# Binder design against the Cpl-7 lysozyme C-terminal domain-containing protein of Bacillus cereus

Target sequence: MSNMDKVAAGILNAFNIQSGNSTSTPNKTNEQIADEVINGKWGNGEDRKNRLRAAGYDPAVIQALVNKKLS

Starting minibinder: GISKKDVVKFIKLAKKVLKLLKKKKGKKKAKKIIKKIIKRVIDLVEKVSPEIKKSGLLKKLAKLSNGDNFDDDDIDTFLKIFDKIEKILQ

Predicted structure:
């Protein structure tokens, strides 16, 4: 296996398109997540923020969008 | 019966109370007060606005209030939903 193959595999893994090992990456846009938060799907308080972080989202960015959508 | 104007007055008072509770970090008593305020707002708005009831906004508010450990962002979200309801009712 060449070094080029290892680099290509690393790039594909970063975009989560490689079959096999997967990493936590956002599957939904921040706008979609903000809508889900407004619908109560992510809980509240620090528990919500921890769940957002675990799914690959920035809770501060999501909260800013929630605030904007409710303005 | 109650009027939309009466409900708007209650929402304005409820917002003032939520802002005060945001400054007080005592969670146990504040949580109960927050939930009671939200339940009352939902009940009153339901009675005066079938439009808001049909929109699903009150169901979202109820779901958001069903948790524990509300932080400042949660209270800000409640305040913004109250602002939206108030704007529709005025």
């Amino acid at each position: 296996m060449s070094n080029m193959d290892k680099v290509a595999a690393g790039i594909l893994n970063a975009f989560n398109i490689q079959s096999g090992n997967s990493t936590s990456t956002p599957n939904k846009t921040n706008e979609q997540i903000a809508d889900e938060v407004i619908n109560g799907k992510w809980g509240n308080g620090e528990d919500r923020k921890n769940r957002l972080r675990a799914a690959g989202y920035d809770p501060a960015v999501i909260q800013a969008l929630v605030n904007k959508k409710l303005s | 019966g109650i009027s939309k104007k009466d409900v708007v007055k209650f929402i304005k008072l409820a917002k003032k109370v939520l802002k005060l509770l945001k400054k007080k970090k005592g969670k146990k008593k504040a949580k109960k007060i927050i939930k009671k305020i939200i339940k009352r707002v939902i009940d009153l708005v339901e009675k005066v606005s079938p439009e808001i009831k049909k929109s699903g906004l009150l169901k979202k508010l109820a779901k958001l209030s069903n948790g524990d450990n509300f932080d400042d962002d949660d209270i800000d979200t409640f305040l913004k939903i109250f602002d939206k309801i108030e704007k529709i009712l005025q």

All structures and effects described here come from a structure prediction model rather than measurement, and real binding may differ.

## Binder helix 2 and the contacts from helices 4 and 5

The first trial, K29L, is predicted to leave binding about the same. Binder position 29 lies in helix 2 and makes no lasting target contact as either lysine or leucine. The starting design remains the template, meaning the best design so far, on which each trial is built.

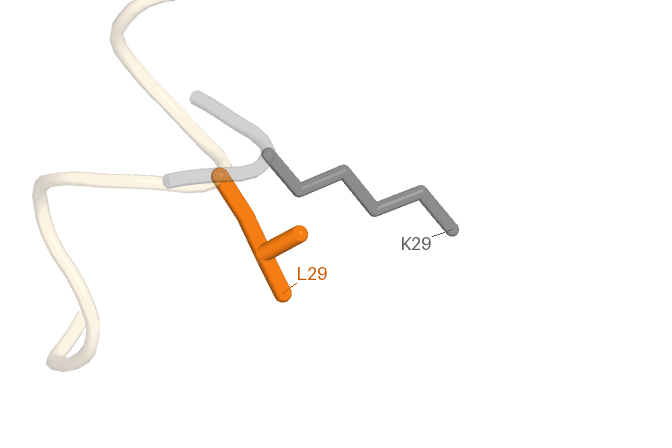
K29L, with no target residue near enough to draw; close-ups show the old side chain in gray, the new one in orange and target residues in blue. In every panel, a dashed line is a polar contact in that particular model; only those that persist from model to model count as bonds in the text.

L64I + K80M is predicted to impair binding. In the template, Leu64 of helix 4 rests against the target's Ile38 and Gly40, while Lys80 of helix 5 lies along the target's Asn67 and Leu70. The variant has no reliable placement on the target, and the loss cannot be assigned to either replacement.

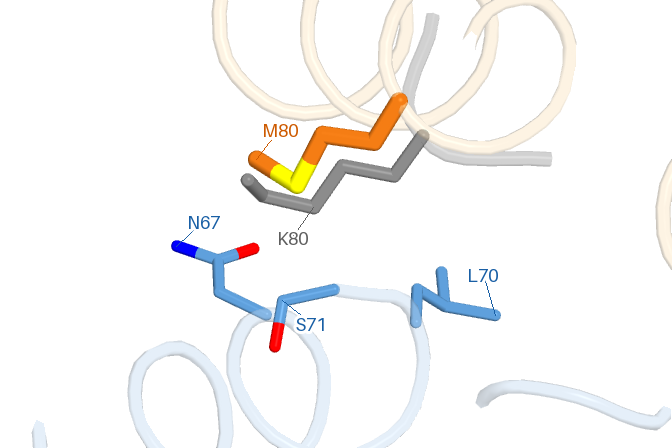
K80M beside target Asn67, Leu70 and Ser71.

With K60E, the prediction is for impaired binding. The binder's Lys60, in helix 4, leans on target Asn39, but with glutamate the binding arrangement becomes uncertain. The shorter side chain or the reversed charge could be responsible, though this one contact does not explain much.

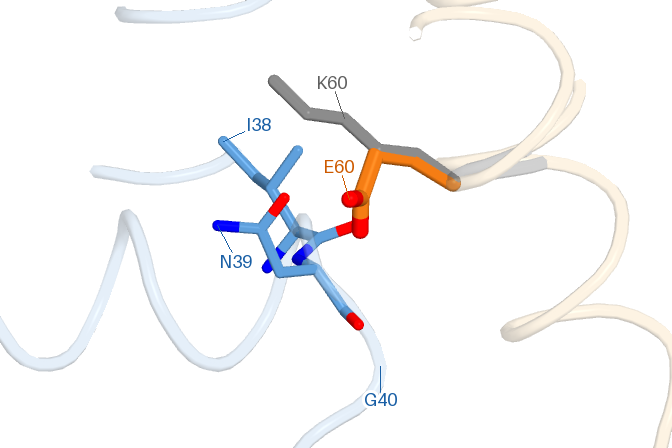
K60E overlaid on the template's pose, near target Ile38, Asn39 and Gly40.

## The aspartate cluster and the Ile38–Leu70 surface

D71N is predicted to impair binding. Asp71, in the binder loop before helix 5, touches target Gly45 and forms salt bridges with target Arg48 and Lys49. Asparagine is nearly the same shape but neutral, and the variant finds no dependable position, which suggests that this basic patch needs the negative charge.

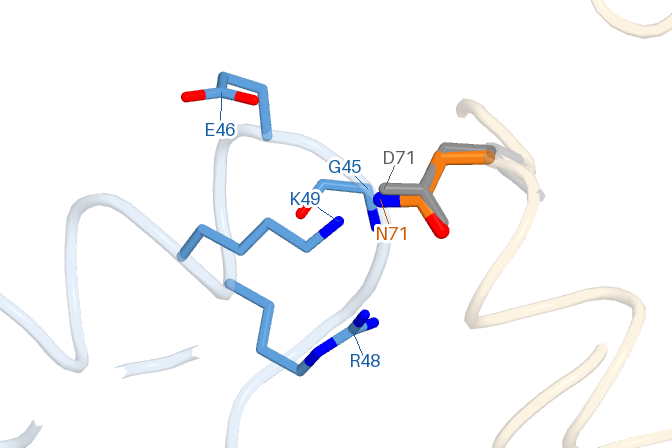
D71N overlaid on the template's pose, near target Gly45, Glu46, Arg48 and Lys49.

The pair L64F + D74Q is also predicted to impair binding. Asp74, in binder helix 5, sits against target Asn44, hydrogen-bonds to the backbone of Gly45 and pairs with Arg48. Glutamine removes its charge, while phenylalanine adds bulk where Leu64 meets target Ile38. Either could account for the variant's poorly defined pose.

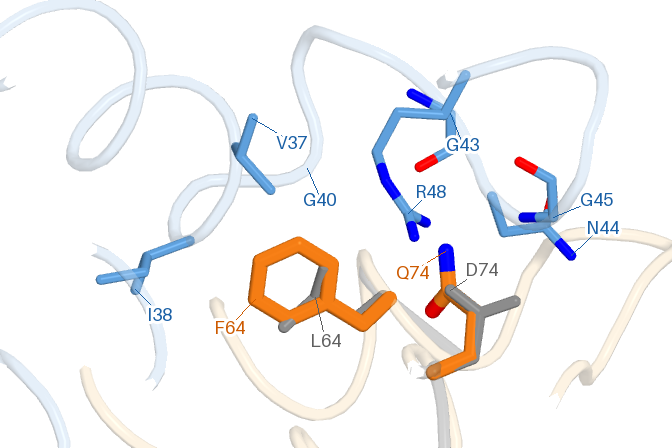
L64F + D74Q overlaid on the template's pose, near target Ile38, Gly40, Asn44, Gly45 and Arg48.

On its own, L64K is predicted to impair binding. It puts a flexible, charged side chain where leucine covers the target's Ile38 and Gly40, and no clear complex emerges. A nonpolar contact probably matters here. The isoleucine and phenylalanine variants also fared poorly, although each carried a second replacement.

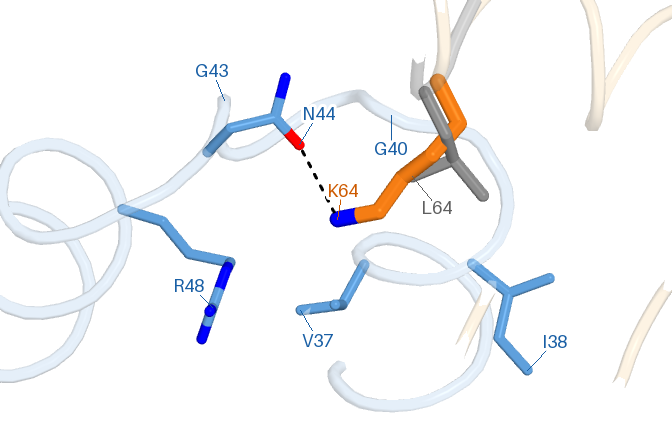
L64K near target Ile38, Gly40, Asn44 and Arg48.

For D73N + I81W, the model predicts impaired binding. Both positions are in binder helix 5: Asp73 makes a salt bridge with target Lys49 and touches Gln63, and Ile81 contacts target Leu70. The variant loses a charge, gains a large ring and cannot be placed reliably. This trial does not separate the two effects.

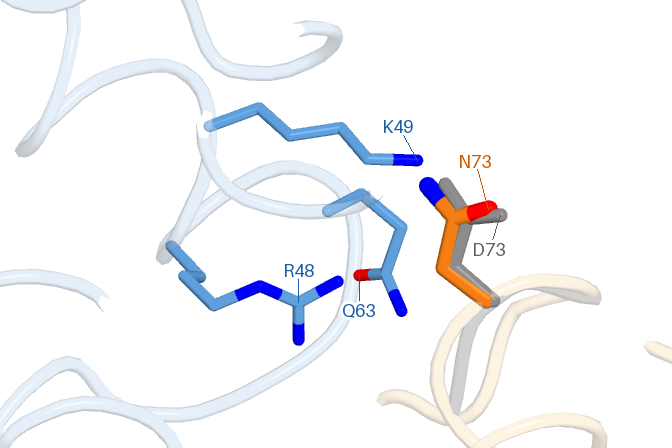
D73N overlaid on the template's pose, near target Arg48, Lys49 and Gln63.

D74E is predicted to impair binding. Glutamate keeps the charge but reaches one carbon further, and the binder no longer settles into a clear position. Aspartate's length probably lets a single carboxylate meet both the backbone of target Gly45 and the side chain of Arg48.

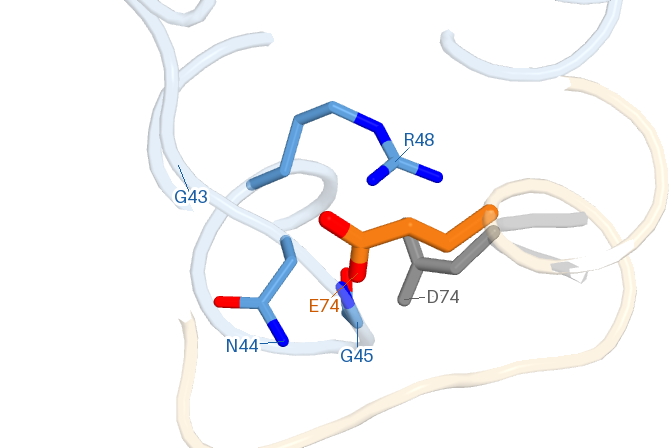
D74E overlaid on the template's pose, near target Asn44, Gly45 and Arg48.

Tried alone, I81W is predicted to impair binding. With tryptophan replacing the isoleucine that meets target Leu70, the pose is again uncertain, perhaps because the ring is too large for the space. This replacement is enough to explain the earlier paired result, so the effect of D73N remains unknown.

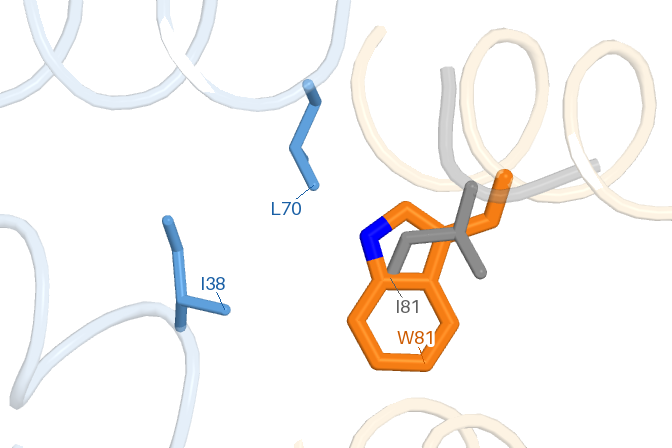
I81W near target Ile38 and Leu70.

## The rim around target Leu70

L57Y + D83N is predicted to improve binding greatly. Neither position 57 in helix 4 nor position 83 in helix 5 holds a steady target contact, before or after. Elsewhere, the binder's Lys60 gains a contact with target Ile38, and its Lys84 hydrogen-bonds to the backbone of target Ser71. The benefit appears indirect and cannot be credited to one replacement. Both are carried into the new template.

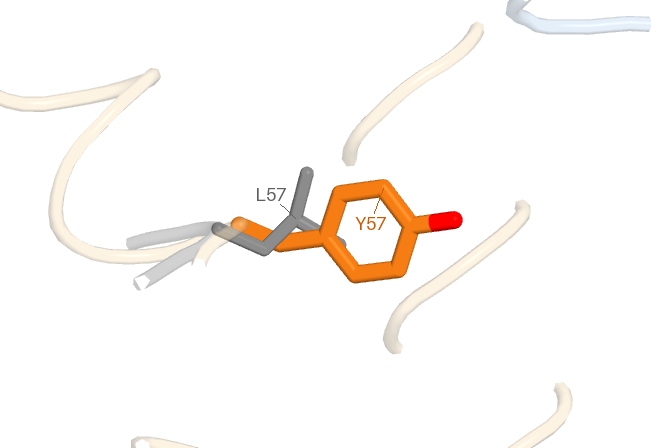
L57Y, with no target residue near enough to draw.

A large predicted improvement in binding comes with K80L. Leucine lies against the same target residues as lysine did, Asn67 and Leu70, and the binder's Thr77 regains a hydrogen bond to target Gln63 seen in the starting design. An uncharged, nonpolar side chain plausibly makes a better partner for Leu70. Leu80 joins the template.

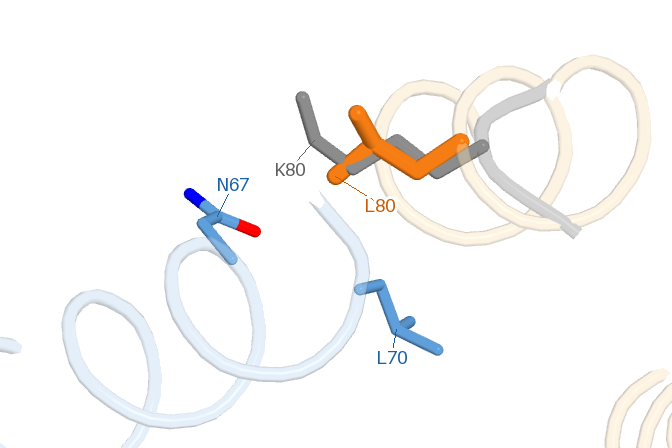
K80L beside target Asn67 and Leu70.

## The Asn44 loop and the Gln63–Leu70 helix of the target

D74L is predicted to impair binding severely. Leucine is branched like aspartate, but it can neither accept a hydrogen bond from target Gly45 nor pair with Arg48, and the variant has no trustworthy pose. Together with the glutamate result, this suggests that the site needs both a charge and a short reach.

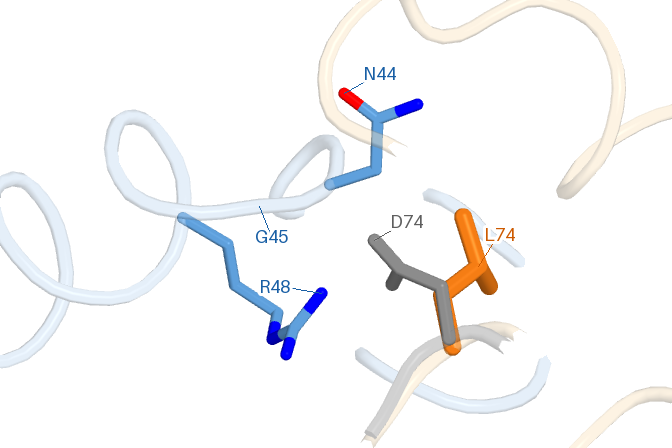
D74L overlaid on the template's pose, near target Asn44, Gly45 and Arg48.

Predicted binding is essentially unchanged by D68N. This binder loop residue hydrogen-bonds to target Asn44 through its backbone, and asparagine keeps that bond, which probably explains why the charge is dispensable. The template retains Asp68.

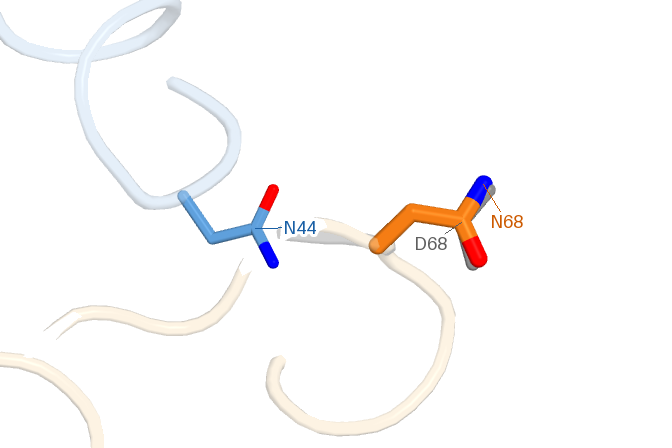
D68N beside target Asn44.

L80V is predicted to improve binding. Valine keeps the contacts with target Asn67 and Leu70 and adds one with Ser71. The binder's Tyr57 now rests on target Leu70 and hydrogen-bonds to its backbone, so the smaller side chain may let this end of the interface close more snugly.

There are costs: the binder's Lys84 loses its contact with target Leu70 and its hydrogen bond to Ser71, and its Asp71 gives up the salt bridge to target Arg48 and comes near the like-charged Glu46. The net prediction is still favorable, and Val80 enters the template.

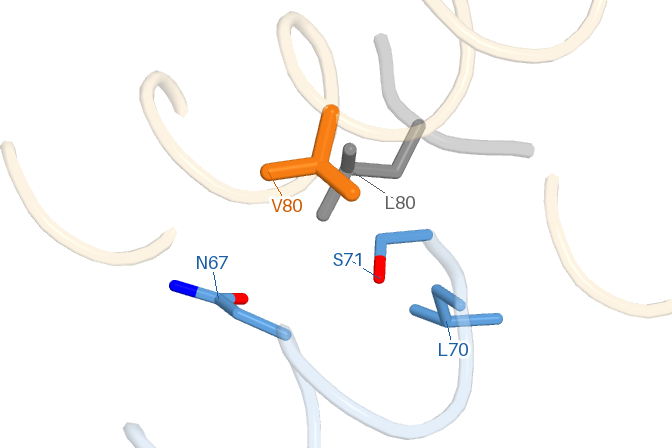
L80V beside target Asn67, Leu70 and Ser71.

G67N is predicted to impair binding sharply. The binder's loop residue Gly67 only grazes target Asn44, whereas asparagine hydrogen-bonds to it. Other contacts also appear, from binder Lys60 to target Leu70, Lys63 to the backbone of Asn39, and the Leu64 backbone to Asn44.

However, binder Leu64 leaves target Ile38, and the hydrogen bonds from binder Tyr57 to Leu70 and Asp68 to Asn44 disappear. Glycine may allow a loop shape or a close approach that the new bonds cannot make up for.

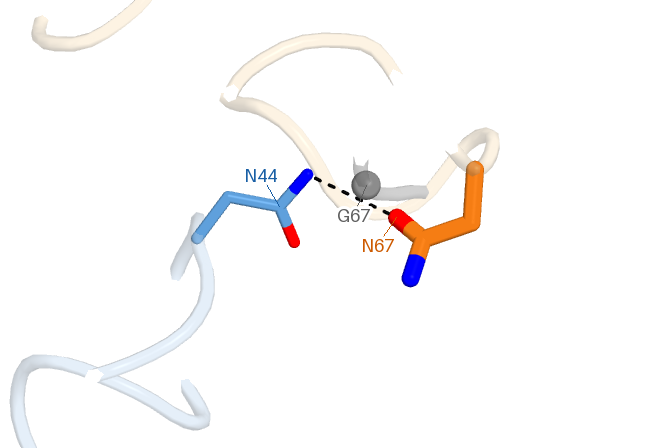
G67N beside target Asn44.

For L64K + D74S, a large impairment of binding is predicted. In this template, Leu64 covers target Ile38, and Asp74 hydrogen-bonds to target Asn44 as well as engaging Gly45 and Arg48. Lysine adds a charge at the nonpolar contact, serine removes one from the salt bridge, and the pose is left unresolved. L64K was already unfavorable alone, so serine's share is unknown.

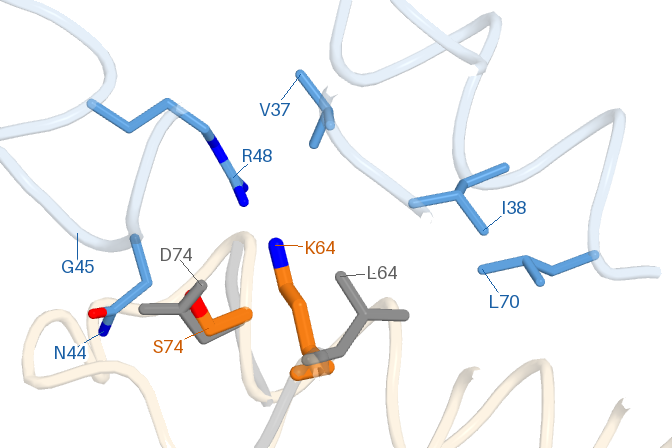
L64K + D74S overlaid on the template's pose, near target Ile38, Asn44, Gly45 and Arg48.

T77I is predicted to impair binding heavily. Thr77, in binder helix 5, hydrogen-bonds to target Gln63 and Asn67. Isoleucine has no hydroxyl and instead contacts target Val37 as the binder shifts. Binder Lys60 moves from target Ile38 to Asn39, Asp76 meets target Asn67, and Tyr57 loses its hold on Leu70. The threonine's hydrogen bonds likely help keep the helix aligned.

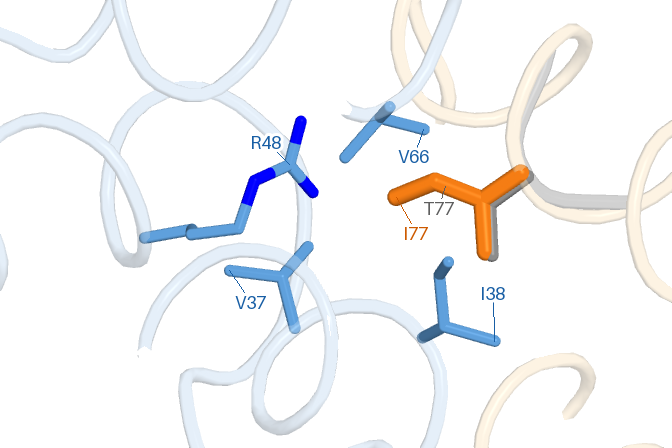
T77I with the template laid onto the new pose, near target Val37, Ile38, Arg48 and Val66.

## The complete interface

The best design carries L57Y + K80V + D83N. It has a confidently modelled interface and is predicted to bind far better than the starting design.

Final sequence: GISKKDVVKFIKLAKKVLKLLKKKKGKKKAKKIIKKIIKRVIDLVEKVSPEIKKSGYLKKLAKLSNGDNFDDDDIDTFLVIFNKIEKILQ

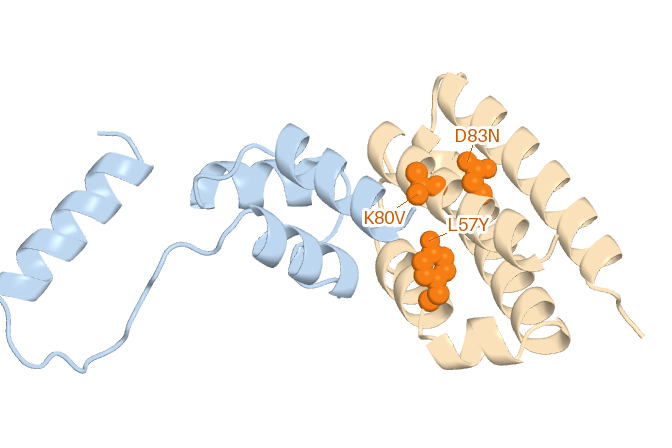
The final complex, with the target in pale blue, the binder in pale orange and side chains that differ from the start as orange spheres.

At the target's Asn44–Lys49 patch, the predictions favor short acidic side chains. The binder's Asp74 is the clearest case, engaging target Asn44, Gly45 and Arg48 in a way that neither glutamate nor leucine reproduces. Binder position 71 also appears to need its charge. Binder Asp73 pairs with target Lys49 too, though it was never replaced alone. In the binder loop, the predictions favor glycine at 67 and accept aspartate or asparagine at 68.

At the target's Ile38 and Leu70, they favor modestly sized nonpolar side chains: leucine at binder position 64, isoleucine at 81, and at 80 valine over leucine over lysine. Binder Tyr57 adds a contact and a hydrogen bond at target Leu70, although its contribution was never isolated. Binder Thr77 supplies a hydroxyl for the target's Gln63 and Asn67.

The predictions argue against glutamate at binder position 60, lysine at 64, isoleucine at 77 and tryptophan at 81. They also disfavor gaining a new contact, as asparagine does at binder position 67, at the cost of the established ones around it.